User: The target is a DUF721 domain-containing protein: MMEKEWLLNNPHLTAEKMSPIEERIPAARAEVHEGLSRAKGILGEEGYKKYLAPLQNLAKSGTTLLVTVRTARERTMLVKECLPALKEAFGANVVKVVAV

The starting design is an 85-residue minibinder: SEEEEERARALIRLLRRLLEQIIDQIDPEFIRRSGRPFFRLVVESVMDLARERGVEISPELERLLREEAEEVFEEAIERMRRENQ

The predicted pose of the binder on its target:
């Protein structure tokens, strides 16, 4: 039984096509935008487009970075391919990747 | 209004489900040591996404979301204490 509840266009749980992550992060979150920019420099344009642009959400507090993706496969790939880059780009001691 | 109240309850339910999914994917020791500030981060993320979609977050709704996150955290901690006995 699907237990998902719709909240007014529940966009982070919807299977809709999404714009690149940097277009979905509020401008007020400057630290996240700066981290995304640094991550692009580390991963290169293709790596960024493949692994980071399709993220559902990304948030940081202190040295902890929360990354949400849609599938367990995306989580596995991100952890395998991008964890060091994310730690470096965001100055994060802890990166938690969850599939929701 | 009824519509606003329904939207608020839906957002609170969404936050709870997200937090419970996160708990299932993160090691218990991290939750014990750093879960409270981490859950606050999740609340901020949910509010930002809602605001981007045009949902107005009143101070009262913000308070309820933060209270819900605290309740989920307390429930997780209590469950972990019971499991260690």
């Amino acid at each position: 039984m699907m237990e998902k509840e719709w909240l007014l266009n529940n966009p982070h749980l919807t299977a809709e096509k999404m714009s690149p992550i940097e277009e979905r992060i509020p401008a007020a979150r400057a630290e996240v935008h700066e981290g995304l920019s640094r991550a692009k420099g580390i991963l290169g344009e293709e790596g960024y487009k493949k692994y980071l642009a399709p993220l559902q959400n990304l948030a940081k507090s202190g040295t902890t970075l929360l990354v949400t993706v849609r599938t367990a496969r995306e989580r596995t790939m991100l952890v395998k391919e991008c964890l060091p880059a994310l730690k470096e780009a965001f100055g994060a001691n802890v990166v938690k990747v969850v599939a929701v | 209004s009824e519509e606003e109240e329904e939207r608020a309850r839906a957002l609170i339910r969404l936050l709870r489900r997200l937090l419970e999914q996160i708990i299932d994917q993160i090691d218990p020791e991290f939750i014990r040591r750093s879960g409270r500030p981490f859950f606050r981060l999740v609340v901020e993320s949910v509010m930002d996404l809602a605001r981007e979609r045009g949902v107005e977050i009143s101070p009262e709704l913000e308070r309820l979301l933060r209270e819900e996150a605290e309740e989920v955290f307390e429930e997780a901690i209590e469950r972990m204490r019971r499991e260690n006995q």

How does it sit?

Expert: Every structure and binding effect here is inferred by computation, not observed. I label target residues as such; all others are the binder's.

Two helices lie against the target's strands. On helix 1, L18 and Q21 rest on target V100, I22 meets target V98, and Q25 hydrogen-bonds to target R75. On helix 2, F38 and L41 cover target A59, K60, S61, T64 and L66, while S45 hydrogen-bonds to target N57. Salt bridges join D27 to target K96 and D48 to target R29.

User: So if I introduce D48->Q, does binding go down?

Expert: No, predicted binding goes up sharply. This helix 2 residue gives up its salt bridge but still rests against target R29, which now pairs with E52. A neutral amide may fit better here while the nearby acid takes over the charge pairing. This variant becomes the parent sequence, the base for further edits.

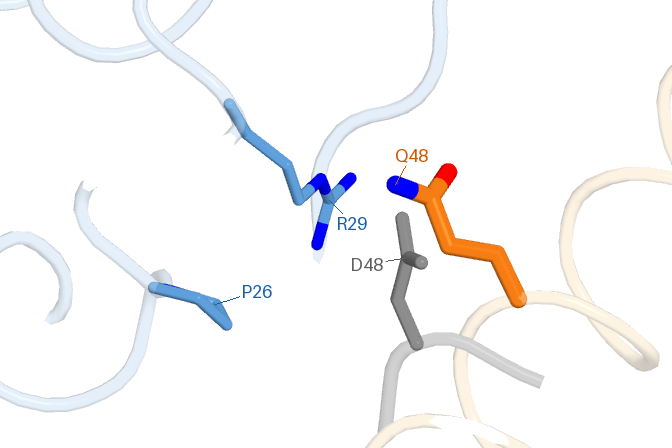
D48->Q beside target P26 and R29, with the old side chain gray, the new one orange and target residues blue. Throughout, dashed lines are the polar contacts of just the one model drawn; some don't hold up in repeat predictions, and the text doesn't count them.

User: Could you say whether I22->V, S45->N, L49->M and R53->Q are favourable together?

Expert: Yes, they are predicted to be favourable. V22 on helix 1 keeps its contact with target V98. On helix 2, the longer N45 reaches target L66 as well as N57, M49 adds target Q56, and position 53 releases target H12 and L13. Q48 gains a hydrogen bond to target R29, though R17 and E52 lose salt bridges. Fuller coverage of the strands may explain the gain, but no single edit can take credit. All four carry forward.

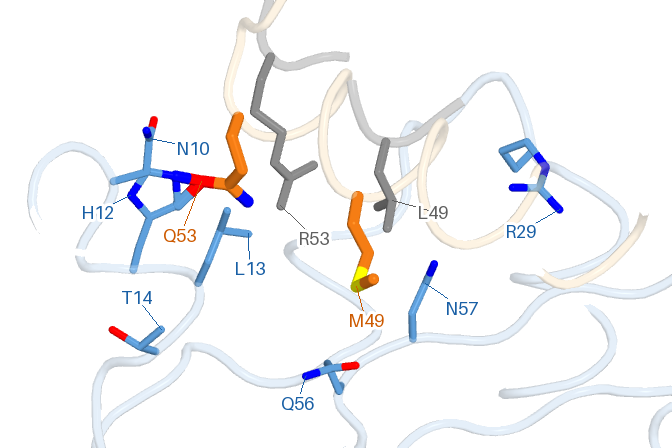
R53->Q and L49->M with target H12, L13, Q56 and N57.

User: Would R7->F, D27->R, F30->Y and V55->E hurt how this binder sticks?

Expert: Yes, they are predicted to hurt badly, leaving no reliable binding arrangement. Loop residue D27 pairs with target K96 in the parent sequence, so arginine could turn attraction into repulsion. F30 also touches that lysine, whereas R7 and V55 have no stable contacts. The effects cannot be separated, and none of the edits is kept.

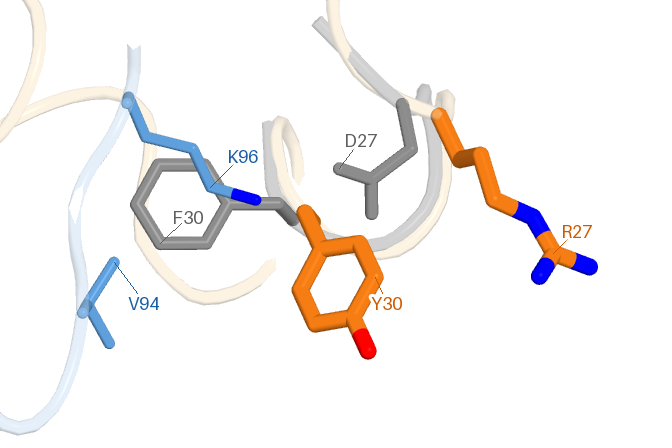
F30->Y and D27->R overlaid on the parent sequence's pose, near target V94 and K96.

User: Would V42->A with Q48->E disrupt binding?

Expert: Yes, modelled binding is severely disrupted. On helix 2, alanine hardly reaches target L66, which valine sits against. E48 forms a salt bridge with target R29 in place of hydrogen bonds to target R29 and N57. Lost nonpolar contact, the return of an acid at 48, or both may be responsible. The parent sequence stays.

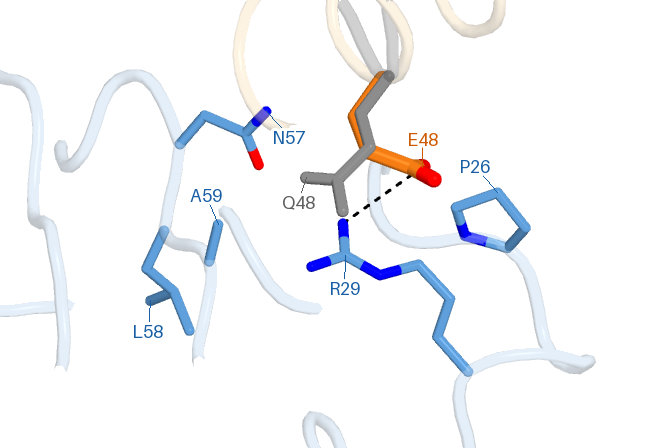
Q48->E with target P26, R29 and N57.

User: I only have budget for variants that improve binding. Does Q53->E qualify?

Expert: It doesn't; predicted binding is about flat. Unlike the glutamine, E53 on helix 2 touches target N10, H12 and L13, hydrogen-bonding to the histidine. L11 and V55 also reach target W6. These added contacts leave the flat result unexplained, and the edit is not kept.

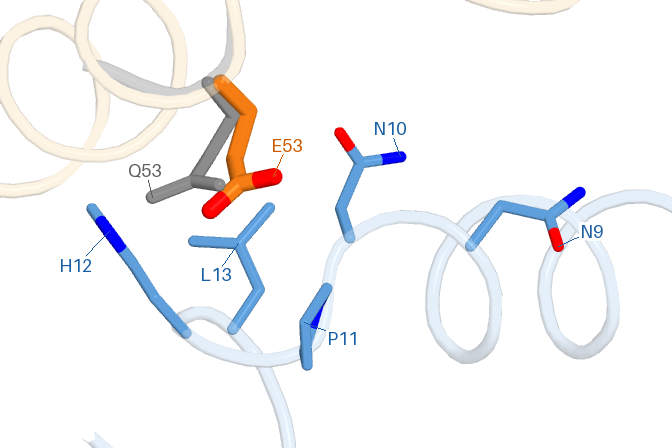
Q53->E with target N10, H12 and L13.

User: If I introduce F30->E and E44->K, does binding go down?

Expert: No, it is expected to go up. On helix 2, the ring lying against target V94 and K96 gives way to an acid that only grazes the lysine. Position 44, previously unengaged, now hydrogen-bonds to the backbone of target K60, a carbonyl being a natural partner for lysine. The binder also shifts: L18 moves from target V100 to V98, and Q21 gains a hydrogen bond to target R75. Either edit could drive the gain, and both join the parent sequence.

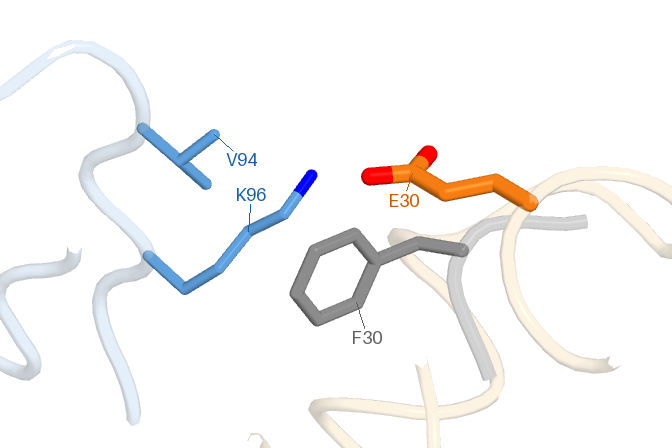
F30->E with target V94 and K96.

User: Is F39->K a favourable change?

Expert: No, it is predicted to be strongly unfavourable. Neither side chain steadily contacts the target, yet the binder moves, Q48 loses its hydrogen bond to target N57, and M49 slides from target N57 and T68 to target Q56 and V100. This helix 2 phenylalanine may support the binder's own core, where a charge would fit poorly. F39 stays.

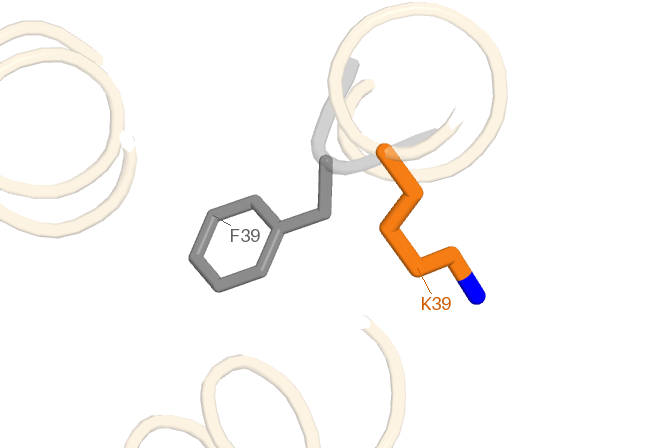
F39->K, with no target residue near enough to be drawn.

User: Would P37->E hurt how the binder sticks?

Expert: Yes, it is predicted to hurt a great deal. Proline has no stable target contact, while glutamate hydrogen-bonds to target T64. However, the binder shifts, returning L18 to target V100 and separating Q21 from target R75. Proline may shape helix 2 in a way that positions both helices, so it stays.

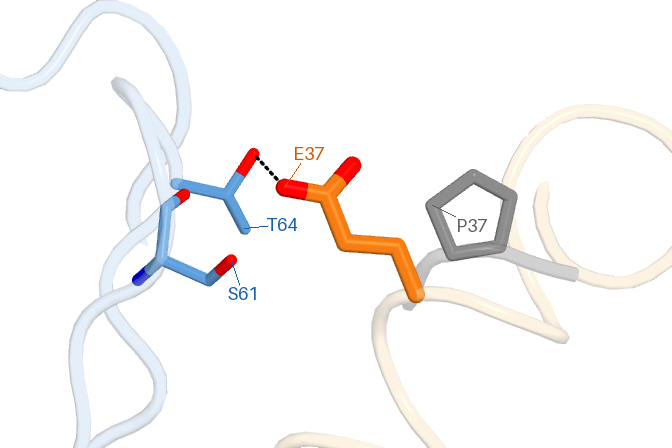
P37->E with target S61 and T64.

User: Would Q21->W disrupt binding?

Expert: Yes, computed binding is severely disrupted, and no dependable pose emerges. Q21 on helix 1 lies against target V98 and A99, hydrogen-bonding to target R75 and the backbone of target A99. Its amide can both donate and accept hydrogen bonds, a role tryptophan cannot copy, and the large ring may also crowd the site. Q21 stays.

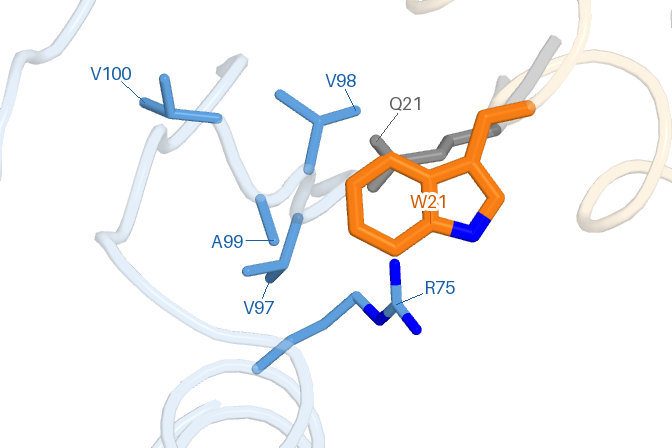
Q21->W overlaid on the parent sequence's pose, near target R75, V98 and A99.

User: Does the combination A10->L, L14->W, R17->Y and N45->L earn a place in my budget?

Expert: It doesn't; predicted binding falls steeply. On helix 1, L10 newly brushes target K4, W14 reaches target L7 and P11, and Y17 keeps arginine's contact with target V100. On helix 2, L45 fills the asparagine's site but cannot make its hydrogen bonds to target N57 and T68. The binder shifts and Q21 loses target R75. Those polar losses may outweigh the added nonpolar contact, though no edit is isolated. All are dropped.

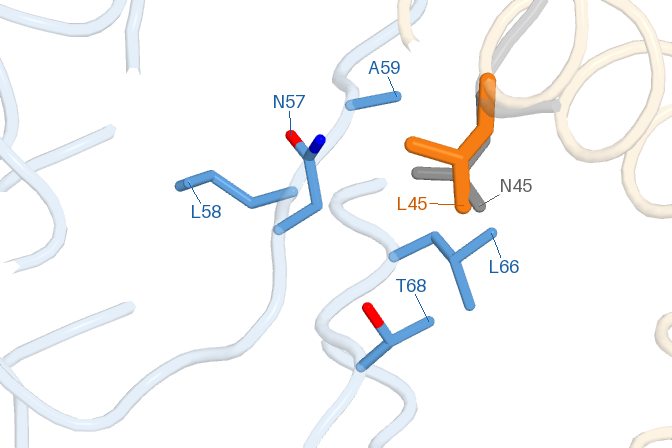
N45->L with target N57, A59, L66 and T68.

User: So if I introduce L41->E and N45->D, does binding go down?

Expert: Yes, it is predicted to drop sharply, and the binder cannot be placed with confidence. In the parent sequence, L41 nestles among target A59, K60, S61, T64 and L66, with N45 on the same patch. Burying two acids from helix 2 there probably costs too much, since they must shed water. Neither is kept.

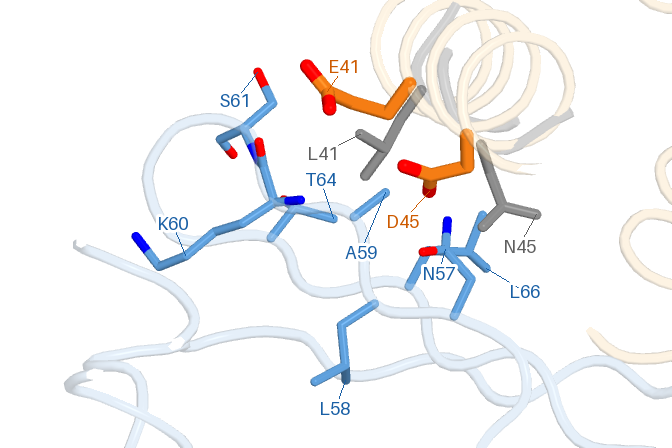
L41->E and N45->D overlaid on the parent sequence's pose, near target N57, A59, T64 and L66.

User: Could you say whether L18->F is favourable?

Expert: No, it is very unfavourable in the predictions. Leucine on helix 1 sits on target V98, but phenylalanine lands on target V100, and Q21 loses its hydrogen bonds to target R75 and A99. The ring seems too bulky to preserve this alignment. L18 stays.

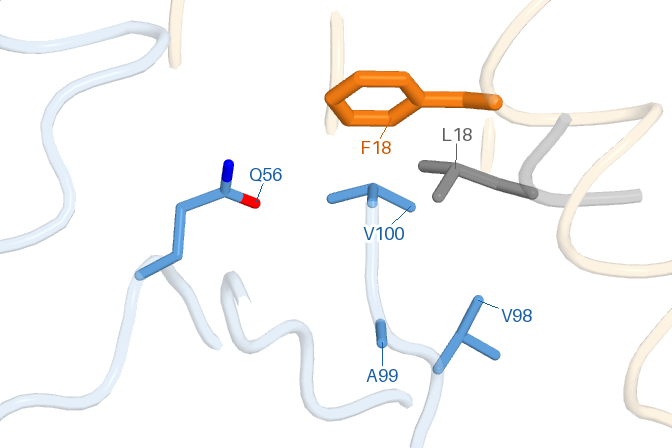
L18->F with target V98, A99 and V100.

User: Would N45->Y hurt the binder's hold?

Expert: Yes, it is expected to hurt badly. From helix 2, tyrosine spreads across target N57, L58, A59, L66 and T68, keeping a hydrogen bond to the threonine but losing the one to target N57. L18 leaves target V98 and Q21 leaves target R75, suggesting that the larger side chain pushes the binder out of alignment. N45 stays.

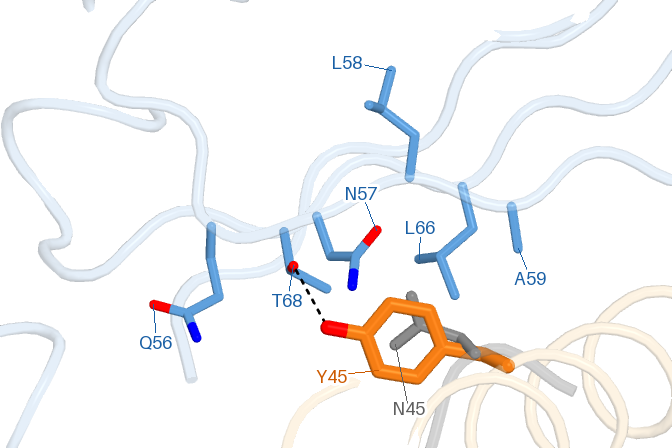
N45->Y with target N57, L58, L66 and T68.

User: Would E52->R disrupt binding?

Expert: No, modelled binding looks essentially undisturbed. This helix 2 edit replaces a salt bridge to target R24 with a positive charge near target R24 and R29. New hydrogen bonds to target N57 and the backbone of target Q56 may offset the repulsion. The parent sequence keeps E52.

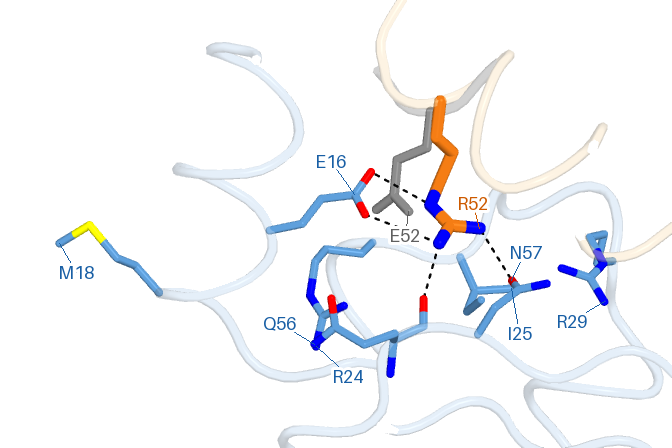
E52->R with target R24, R29, Q56 and N57.

User: If I only pay for improvements, does Q25->E qualify?

Expert: It doesn't; computed binding is roughly level. Q25 on helix 1 touches target K96 and hydrogen-bonds to the backbone of target V97. Glutamate instead forms a salt bridge with target R75, which loses its bond to Q21. That looks like an even trade, and the edit is not kept.

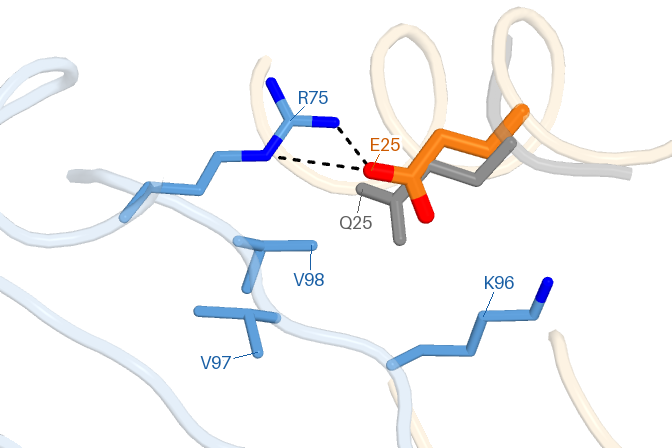
Q25->E with target R75, K96 and V97.

User: If I introduce Q25->S, E30->W, Q48->R and E52->D, does binding go down?

Expert: Yes, predicted binding drops heavily, with no trustworthy pose. Serine and aspartate may be too short to keep the contacts with target V97 and R24, respectively. Tryptophan adds bulk near target K96, and R48 puts a positive charge where glutamine hydrogen-bonds to target R29. Any of these could contribute, and none carries forward.

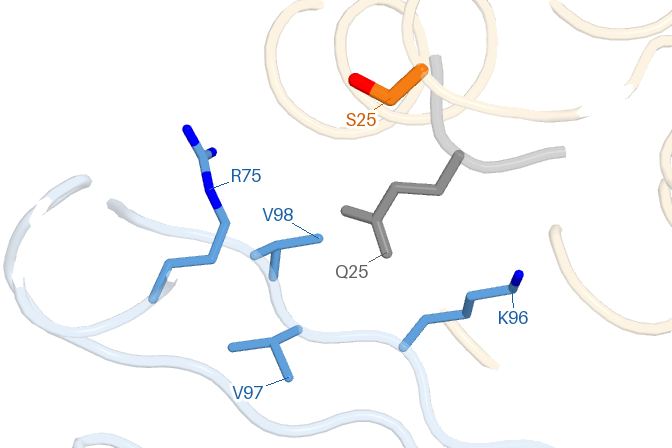
Q25->S overlaid on the parent sequence's pose, near target R75, K96 and V97.

User: Is F38->L a favourable change?

Expert: Yes, it is predicted to be favourable. Phenylalanine on helix 2 touches target T64, L66 and K96, while leucine keeps only the lysine. A smaller nonpolar side chain might seat more easily, but the contacts alone don't explain the gain. The edit joins the parent sequence.

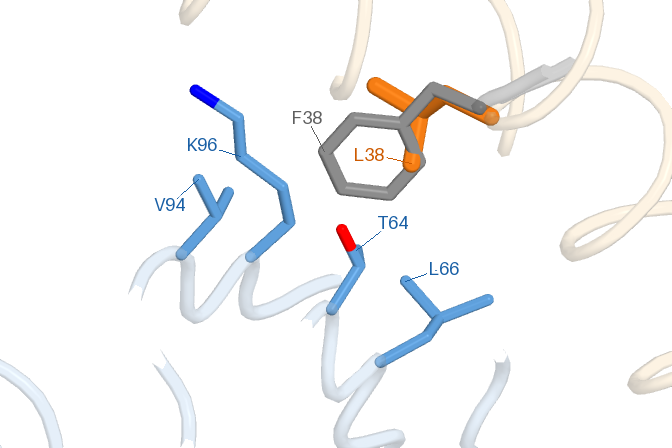
F38->L with target T64, L66, V94 and K96.

User: Which design comes out best overall?

Expert: The one carrying I22->V, F30->E, F38->L, E44->K, S45->N, D48->Q, L49->M and R53->Q. It is predicted to bind far better than the starting design, with a confidently modelled interface. Its sequence is: SEEEEERARALIRLLRRLLEQVIDQIDPEEIRRSGRPLFRLVVKNVMQMAREQGVEISPELERLLREEAEEVFEEAIERMRRENQ

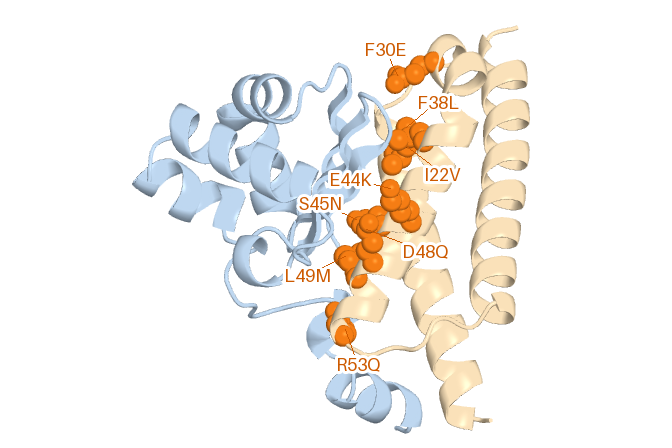
The whole final complex, with the target pale blue, the binder pale orange and side chains that differ from the start as orange spheres.

User: What does this target want from a binder?

Expert: The predictions favour moderately sized nonpolar side chains against its strands, flanked by hydrogen-bonding amides. On helix 1, that means L18 on target V98, Q21 linking target R75 and A99, and Q25 along target K96 and V97. On helix 2, L41 and V42 cover target L66, L38 meets target K96, and M49 spans target N57, T68 and V100. N45 bonds to target N57 and T68, and Q48 to target R29 and N57.

Charged side chains border this patch, with E30 at target K96, K44 at the backbone of target K60, and E52 at target R24. Positions 25, 52 and 53 each tolerate a change of charge without clear benefit.

The predictions argue against aromatic rings at 18, 21 and 45, aspartate at 48, and paired acids at 41 and 45. They also disfavour charged replacements for P37 and F39, although neither residue steadily touches the target. Extra contacts alone are a poor guide, especially when they pull helix 1 out of alignment.